# Substitutions in a nanobody designed against ribosomal protein uL24

The target was the bacterial large ribosomal subunit protein uL24.

Target sequence: MSNRISFHVKKGDTVSIISGNHKGASGKILAVLPKKQQVLVEGVRIIKKHTRRSQDNQTGGIIEREGPIHISNVKLVEKVEPKKESKKKK

Starting nanobody, numbered sequentially along the chain: QVQLQESGGGLVAAGGSLRLSCAASGNTFRIHLMGWYRQAPGKERELVASITYYGTINYADSVKGRFTISRDNAKNTVYLAMASLKPEDTAVYYCAAGKRTEGYIYLGGESSFDYWGQGTQVTVSS

Here is the predicted structure of the unmutated complex.
């Protein structure tokens, strides 16, 4: 029984993958996609694509990005520290 | 700042092999994209190969099947194994490195690389 609600994950949190082909992997959340209840986790579900050169993408070639993972498949490991006024200068 | 140190260049006969290495130091962040560019006299600098921290690889068509890029993430080091070398491979070879961006990583784009080495000469004699 999970003591965590899946909606408590946010950008910057460290999560682990608890099911699927990527079970056991971990990484920081790069983005939350609320409409589909998905996240992008750094280093997890790496997708590569061959793109053609175009007006919008003069480079073309191979790109890499993390594919989305449904929030039900991730478990919070460590909350991101808030960048608050309490820590003014480094 | 980030410093890139190339090694392994030199003179080699056509058909021969060389292995280039490039170590990064001085970074306070993960170096995500690493790669090799080359510039022959009178020509524009061109991509040879690039590799991400997670192992996605891109090769220029002119080197596919002859060159192999690899990296050791623990040492922040990228390698280029060059085989079946041709006189047209003669160039200064530059190590390059880039930070992780939040979005797509474009492996073939020069703008994806933030840091550049001083270069090492590779000369292939016929």
């Amino acid at each position: 029984m999970s003591n965590r609600i899946s909606f408590h994950v946010k950008k910057g949190d460290t999560v682990s993958i608890i099911s699927g082909n990527h079970k056991g992997a971990s990484g920081k959340i790069l983005a939350v996609l609320p409409k589909k209840q998905q996240v992008l986790v750094e280093g997890v579900r790496i997708i590569k694509k061959h793109t053609r050169r175009s007006q919008d993408n003069q480079t073309g070639g191979i790109i890499e990005r993390e594919g989305p993972i449904h929030i039900s498949n991730v478990k919070l490991v460590e909350k991101v520290e808030p960048k608050k006024e309490s820590k003014k200068k480094k | 700042q980030v410093q890139l140190q190339e090694s392994g260049g030199g003179l080699v006969a056509a058909g021969g092999s060389l292995r280039l290495s490039c170590a990064a130091s001085g970074n306070t962040f993960r170096i995500h994209l690493m790669g090799w560019y080359r510039q022959a006299p009178g020509k524009e600098r061109e991509l040879v190969a690039s590799i991400t921290y997670y192992g996605t690889i891109n090769y220029a068509d002119s080197v596919k099947g002859r060159f192999t890029i690899s990296r050791d993430n623990a040492k922040n080091t990228v390698y280029l194994a060059m085989a079946s070398l041709k006189p047209e491979d003669t160039a200064v070879y530059y190590c390059a490195a880039g930070k992780r961006t939040e979005g797509y990583i474009y492996l073939g784009g020069e703008s994806s690389f933030d840091y550049w080495g001083q270069g090492t000469q590779v000369t292939v004699s016929s």

All structures and binding effects were computed rather than measured, and may be mistaken.

## Design 1: methionine in place of Asn58, glutamate in place of Tyr104

With methionine in place of Asn58 in CDR2 and glutamate in place of Tyr104 in CDR3, the nanobody was predicted to outperform the starting design as a binder. Asn58 had rested against target Ile62, whereas the longer, nonpolar methionine also reached target Gly61. Glu104 lay against target Ile63 and Arg65, as the tyrosine had, while binder Leu107 lost contact with Ile63. Broader packing at position 58 or a negative charge near Arg65 may have helped, but the two effects were not separated. Both substitutions were carried forward.

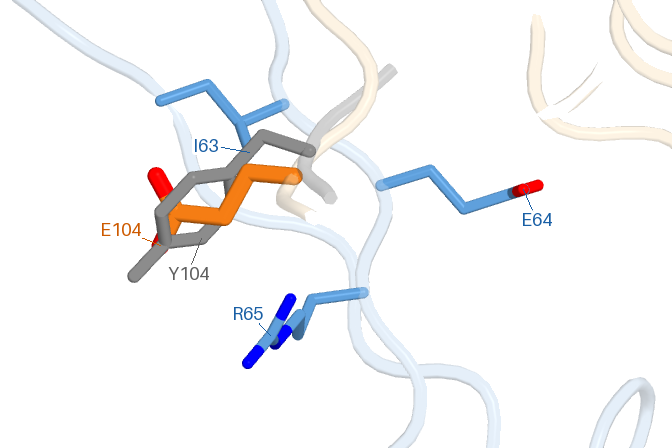
Glutamate (new side chain, orange) in place of Tyr104 (old side chain, gray), with target Ile63, Glu64 and Arg65 (blue). Here and below, any dashes link polar atoms that lie close in one sampled model; the text follows the consensus of the predictions, so the two can differ.

## Design 2: histidine in place of Thr56, serine in place of Gly103, threonine in place of Ile105

For predicted binding, histidine in place of Thr56 in CDR2, with serine in place of Gly103 and threonine in place of Ile105 in CDR3, was about neutral. His56 kept the hydrogen bond to target Glu64 and the contact with Lys48, and extended to Ile46 and Ile47 without evident benefit. Position 103 still only grazed target Arg65. Position 105 bonded to Glu64 through backbone atoms, which either residue could supply. Design 1 remained the best design so far.

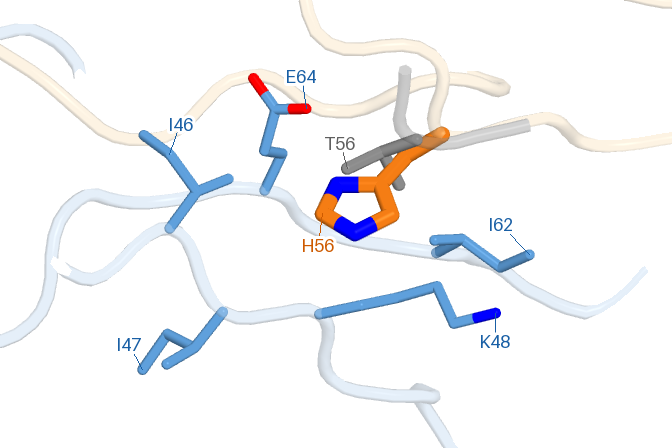
Histidine in place of Thr56, with target Ile46, Ile47, Lys48, Ile62 and Glu64.

## Design 3: isoleucine in place of Met58

Isoleucine in place of Met58 made the nanobody a poorer predicted binder than design 1. This CDR2 residue still met target Ile62 but no longer reached Gly61, suggesting that a shorter, branched side chain fitted the strand less well. Among other shifts, binder Glu102 lost a backbone hydrogen bond to target Arg65. Methionine was retained.

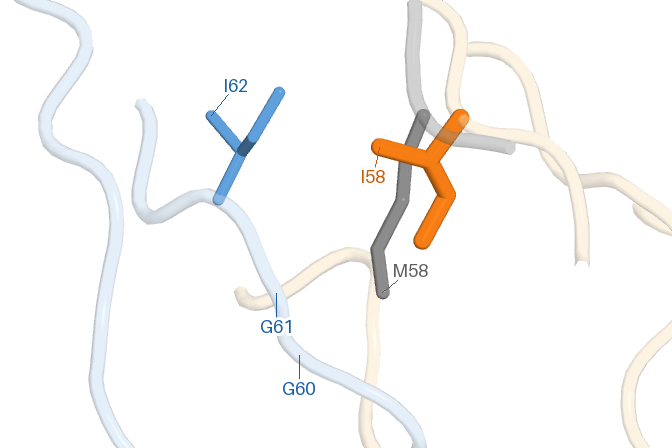
Isoleucine in place of Met58, with target Gly60, Gly61 and Ile62.

## Design 4: leucine in place of Tyr54 and Met58, valine in place of Ile105

For leucine in place of both Tyr54 and Met58 in CDR2, with valine in place of Ile105 in CDR3, the computed verdict was far worse than for design 1. Tyr54 had covered target Glu42, Gly43 and Ile46, whereas Leu54 met Ile46 and Glu64. Positions 58 and 105 kept their partners. Binder Glu104 gained a salt bridge to target Arg65, but binder Glu102 lost its bond to that residue and binder Tyr106 left target Ile63. Removing the broad aromatic side chain was a plausible cause, although it was not tested alone. None of the three was kept.

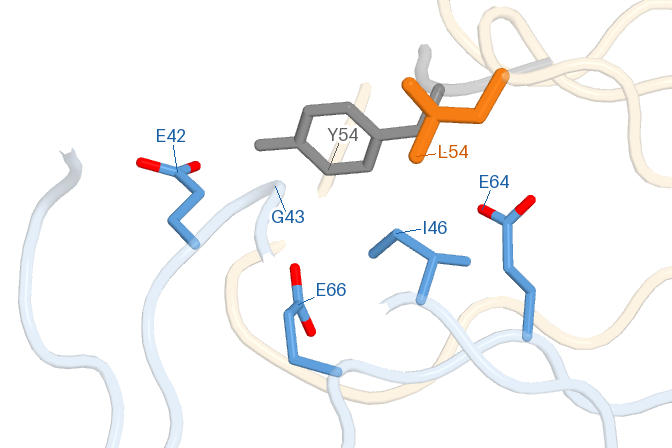
Leucine in place of Tyr54, with target Glu42, Gly43, Ile46, Glu64 and Glu66.

## Design 5: proline in place of Arg100

Proline in place of Arg100 in CDR3 was predicted to destabilize the complex relative to design 1. The arginine had formed a salt bridge with target Glu66, while proline made no lasting contact. Hydrogen bonds from binder His32 to target Glu64 and from binder Glu102 to target Arg65 also disappeared. Both the missing charge and the backbone restriction imposed by proline may have contributed. Arginine stayed.

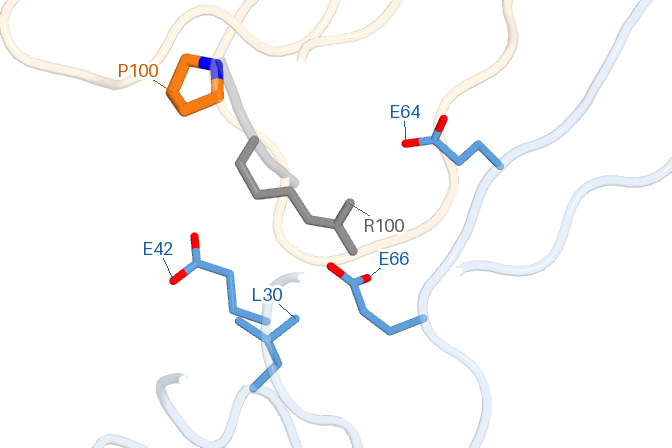
Proline in place of Arg100, with target Leu30, Glu42, Glu64 and Glu66.

## Design 6: aspartate in place of Glu102

With aspartate in place of Glu102 in CDR3, the nanobody was expected to surpass design 1 as a binder. Aspartate preserved the salt bridge to target Lys11 and the backbone hydrogen bond to Arg65, and added a salt bridge to Lys28 and packing against Leu30. The charge was unchanged, so a side chain shorter by one methylene group probably fitted better among these target residues. This became the best design so far.

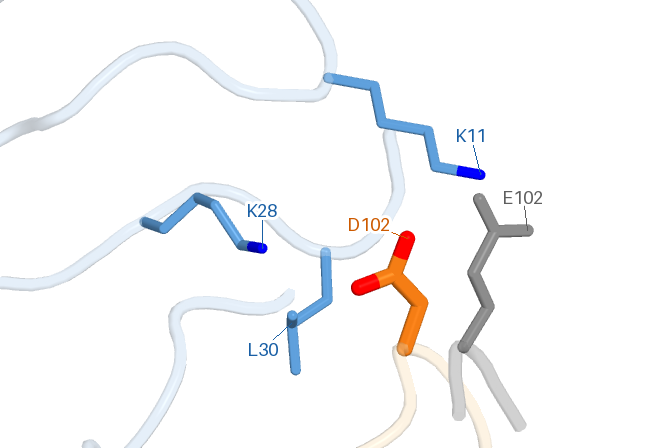
Aspartate in place of Glu102, with target Lys11, Lys28 and Leu30.

## Design 7: lysine in place of Asp102

As far as modelled binding went, lysine in place of Asp102 was detrimental. The CDR3 residue gave up its contacts with target Lys11, Lys28, Leu30 and Arg65 and found no stable replacement. Binder His32 also lost its hydrogen bond to target Glu64. Repulsion by the two target lysines was the likely reason, and design 6 was retained.

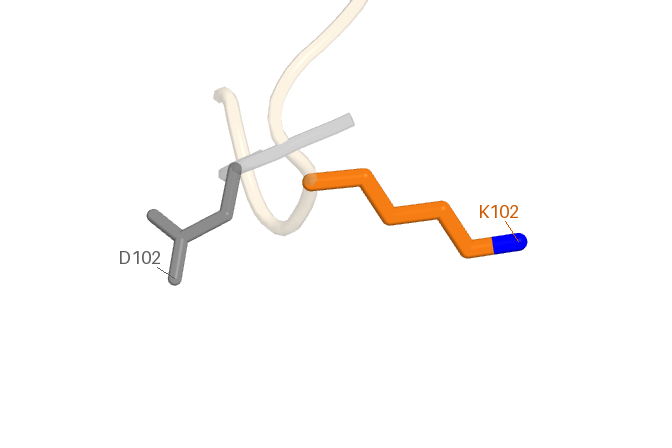
Lysine in place of Asp102, with the earlier binder laid onto the new pose and no target residue close enough to draw.

## Design 8: aspartate in place of Thr52, asparagine in place of Tyr54

Aspartate in place of Thr52 and asparagine in place of Tyr54, both in CDR2, made predicted binding far worse. Thr52 had hydrogen-bonded to target Glu64, and Tyr54 had lain against target Gly43 and Ile46. The variant could not be placed reliably, so its contacts were unknown. Aspartate may have repelled Glu64, and the small, polar asparagine may have been a poor replacement for the ring. Design 6 remained the best design so far.

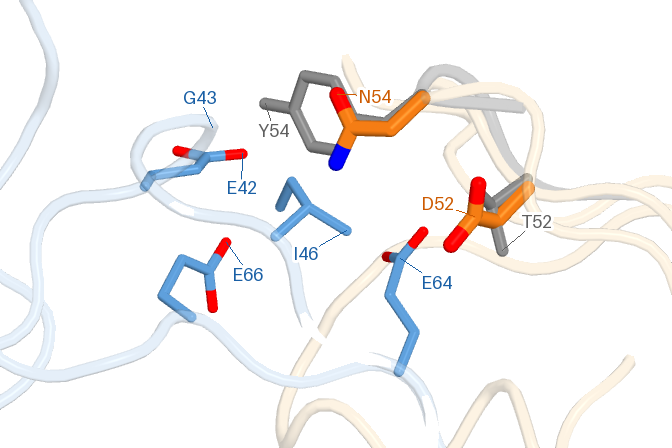
Asparagine in place of Tyr54 and aspartate in place of Thr52, laid onto the earlier pose beside target Glu42, Gly43, Ile46, Glu64 and Glu66.

## Design 9: phenylalanine in place of Leu107

For phenylalanine in place of Leu107 in CDR3, the prediction was much worse than for design 6. Leucine had both packed against target Ile62 and paired with it through a backbone hydrogen bond. No dependable arrangement emerged for the variant. The larger, rigid ring may have kept the two backbones from meeting, and it was not adopted.

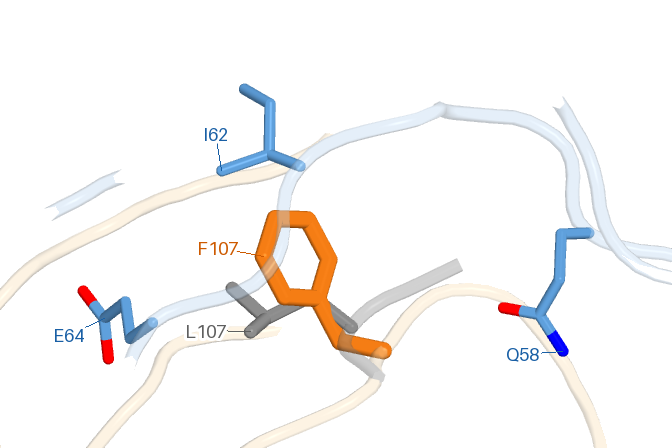
Phenylalanine in place of Leu107, with target Gln58, Ile62 and Glu64.

## Design 10: glutamate in place of Tyr54, tyrosine in place of Gly103, aspartate in place of Glu104

Glutamate in place of Tyr54 in CDR2, with tyrosine in place of Gly103 and aspartate in place of Glu104 in CDR3, greatly destabilized the modelled complex. In design 6, Tyr54 had covered target Gly43 and Ile46, and Gly103 had made a backbone hydrogen bond to target Arg65. Glu104 had touched target Ile63 and Arg65 and formed a salt bridge with Lys49. The new binding geometry was uncertain. An acid near the target's glutamates, crowding at position 103 or shorter reach at 104 could each have mattered. All three were set aside.

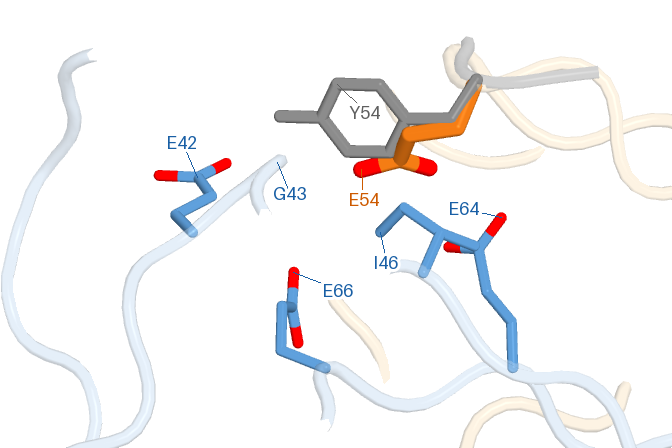
Glutamate in place of Tyr54, laid onto the earlier pose beside target Glu42, Gly43, Ile46, Glu64 and Glu66.

## Design 11: phenylalanine in place of Tyr54, asparagine in place of Arg100

Against a variant with phenylalanine in place of Tyr54 in CDR2 and asparagine in place of Arg100 in CDR3, design 6 remained by far the better predicted binder. Arg100 had touched target Glu42 and paired with Glu66, despite lying near the like-charged Arg65. The variant had no reliable placement. Asparagine could not supply that salt bridge, while phenylalanine kept the ring that had met target Gly43 and Ile46 but lacked the hydroxyl. The cost of each change was unresolved.

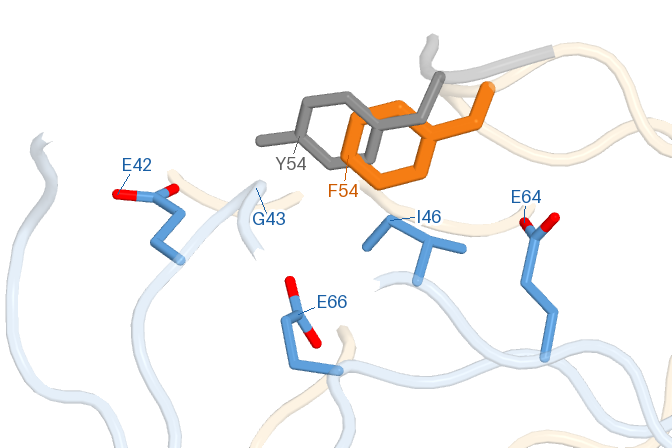
Phenylalanine in place of Tyr54, with target Glu42, Gly43, Ile46, Glu64 and Glu66.

## Design 12: tyrosine in place of Ile57, threonine in place of Ile105, histidine in place of Gly108

In terms of computed binding, tyrosine in place of Ile57 in CDR2, with threonine in place of Ile105 and histidine in place of Gly108 in CDR3, was beneficial. Gly108 had scarcely reached target Ile62, whereas histidine hydrogen-bonded to its backbone and settled against target Gly61. Position 57 remained marginal, position 105 kept its backbone bond to target Glu64, and binder Arg100 lost its packing against target Glu42. The new histidine contacts offered one explanation, but no variant isolated them. All three substitutions were carried forward in the new best design so far.

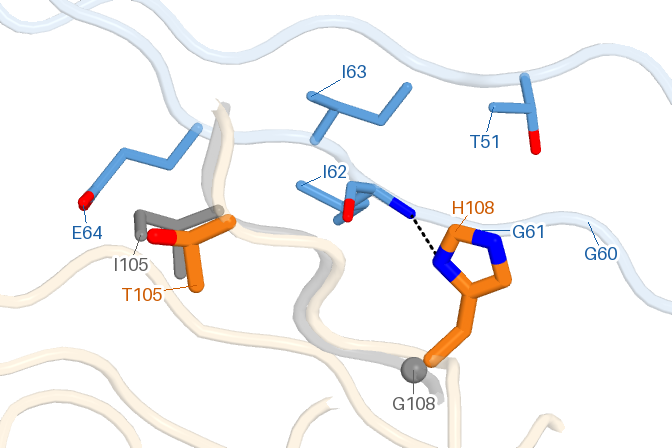
Histidine in place of Gly108 and threonine in place of Ile105, with target Thr51 and Gly60 through Glu64.

## Design 13: aspartate in place of Tyr106, isoleucine in place of Leu107

Aspartate in place of Tyr106 and isoleucine in place of Leu107 made the nanobody a far weaker predicted binder than design 12. The original CDR3 residues had rested on target Ile63 and Ile62, respectively, and the variant could not be positioned with confidence. A charge beside nonpolar Ile63 may have been costly, as may branching close to the backbone that paired with Ile62. Neither substitution was kept.

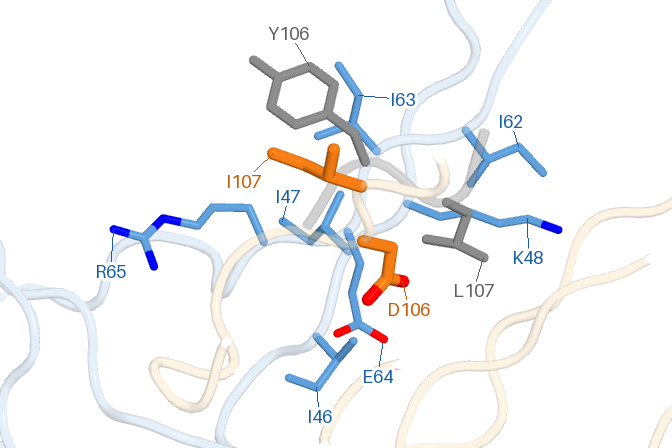
Isoleucine in place of Leu107 and aspartate in place of Tyr106, laid onto the earlier pose beside target Ile46 through Lys48 and Ile62 through Arg65.

## Design 14: glutamate in place of Asp102, tyrosine in place of Glu104

For glutamate in place of Asp102 and tyrosine in place of Glu104, which restored two starting CDR3 residues, the computed verdict was worse than for design 12. Glu102 still bonded to target Lys11 and Arg65 but lacked the contact with Leu30. Tyr104 met target Ile63 and Arg65, as glutamate had. Binder Gly103 lost its backbone bond to Arg65, although binder Arg100 gained a salt bridge to target Glu42. The result agreed with the preference for aspartate in design 6 but left the role of position 104 open. Both reversions were dropped.

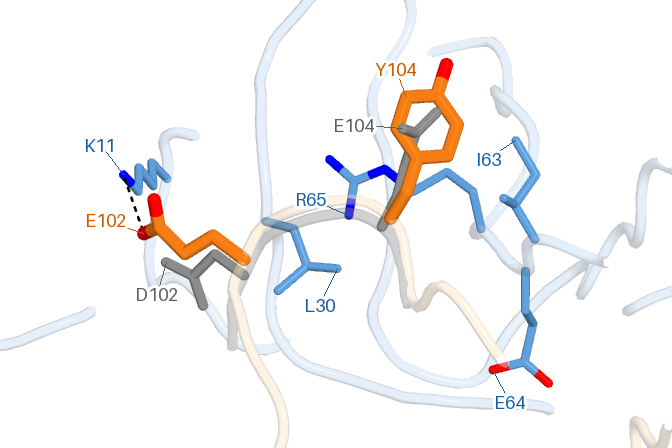
Glutamate in place of Asp102 and tyrosine in place of Glu104, with target Lys11, Leu30, Ile63, Glu64 and Arg65.

## Design 15: aspartate in place of Arg100

Aspartate in place of Arg100 in CDR3 was predicted to destabilize the complex severely. Arginine had paired with target Glu66 while lying close to Arg65, and no trustworthy binding geometry was found for the aspartate. Together with the proline result, this suggested that attraction to Glu66 outweighed any repulsion from Arg65. Design 12 was retained.

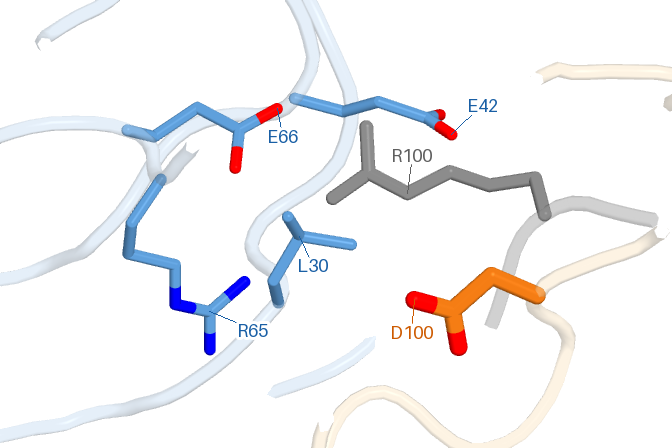
Aspartate in place of Arg100, laid onto the earlier pose beside target Leu30, Glu42, Arg65 and Glu66.

## Design 16: lysine in place of Glu104

With lysine in place of Glu104 in CDR3, the nanobody roughly matched the best design so far in predicted binding. Both side chains lay against target Ile63 and Arg65. Tolerance of the reversed charge suggested that packing mattered more here, and weakened the electrostatic explanation for design 1. Glutamate stayed.

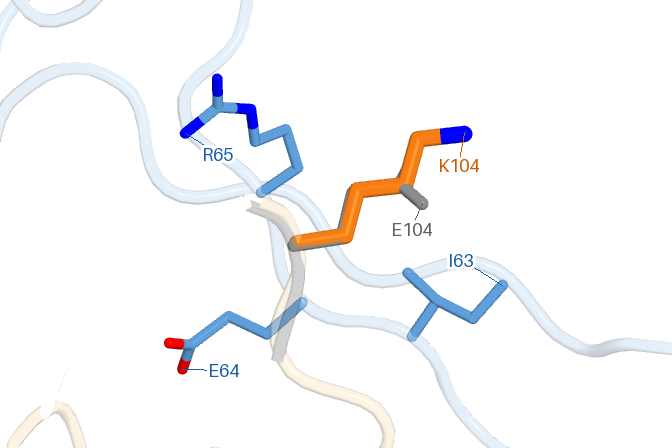
Lysine in place of Glu104, with target Ile63, Glu64 and Arg65.

## Design 17: phenylalanine in place of Tyr57

For expected binding, phenylalanine in place of Tyr57 in CDR2 was essentially neutral relative to design 12. Either ring only brushed target Ile62, so the hydroxyl probably contributed little. Tyrosine was retained.

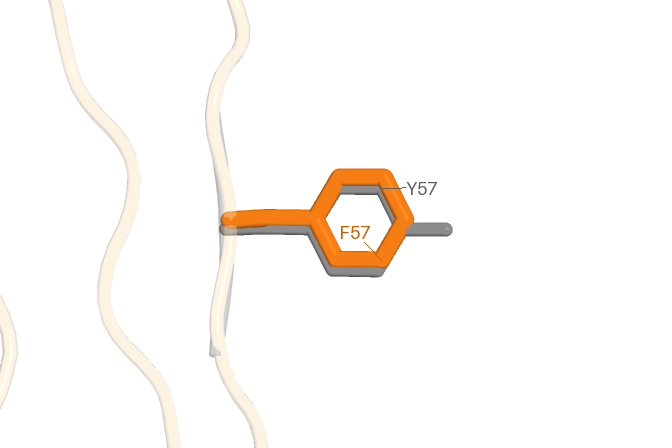
Phenylalanine in place of Tyr57, with no target residue close enough to draw.

## The resulting nanobody

Design 12 was the best overall and was predicted to bind far better than the starting nanobody, with moderate confidence in the modelled interface. It differed from the start by Tyr57, Met58, Asp102, Glu104, Thr105 and His108.

Final sequence: QVQLQESGGGLVAAGGSLRLSCAASGNTFRIHLMGWYRQAPGKERELVASITYYGTYMYADSVKGRFTISRDNAKNTVYLAMASLKPEDTAVYYCAAGKRTDGETYLHGESSFDYWGQGTQVTVSS

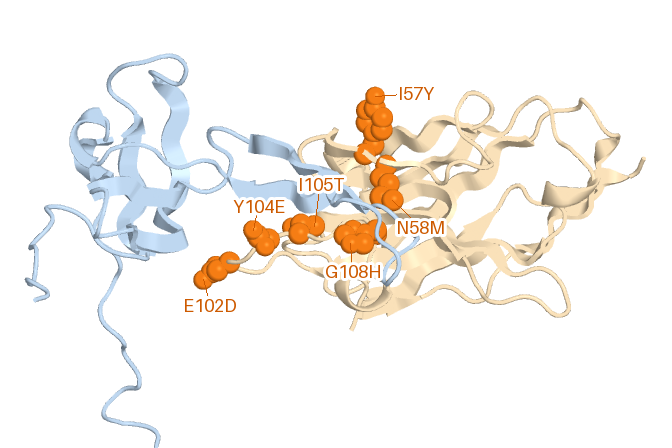
The final complex, with the target in pale blue, the binder in pale orange and side chains that differ from the start as orange spheres.

## What the predictions favored

The predictions favored a CDR3 that followed the target strand from Gly61 to Glu66. Binder positions 105 and 107 paired with its backbone, Tyr106 and Leu107 covered its two isoleucines, and His108 added a hydrogen bond. Two charged binder positions mattered: arginine at 100, facing target Glu66, and a short acid at 102, beside target Lys11 and Leu30.

In CDR2, the favored arrangement had hydrogen-bonding side chains at 52 and 56 toward target Glu64, tyrosine at 54 over target Gly43 and Ile46, and flexible methionine at 58 across target Gly61 and Ile62. The binder tolerated phenylalanine at 57, lysine at 104 and, within combined substitutions, threonine at 105.

Single substitutions argued against isoleucine at binder position 58, proline or aspartate at 100, lysine at 102 and phenylalanine at 107. Replacing Tyr54 or placing an acid at 52 or 106 also accompanied much weaker predicted binding, although these changes were tested only alongside others.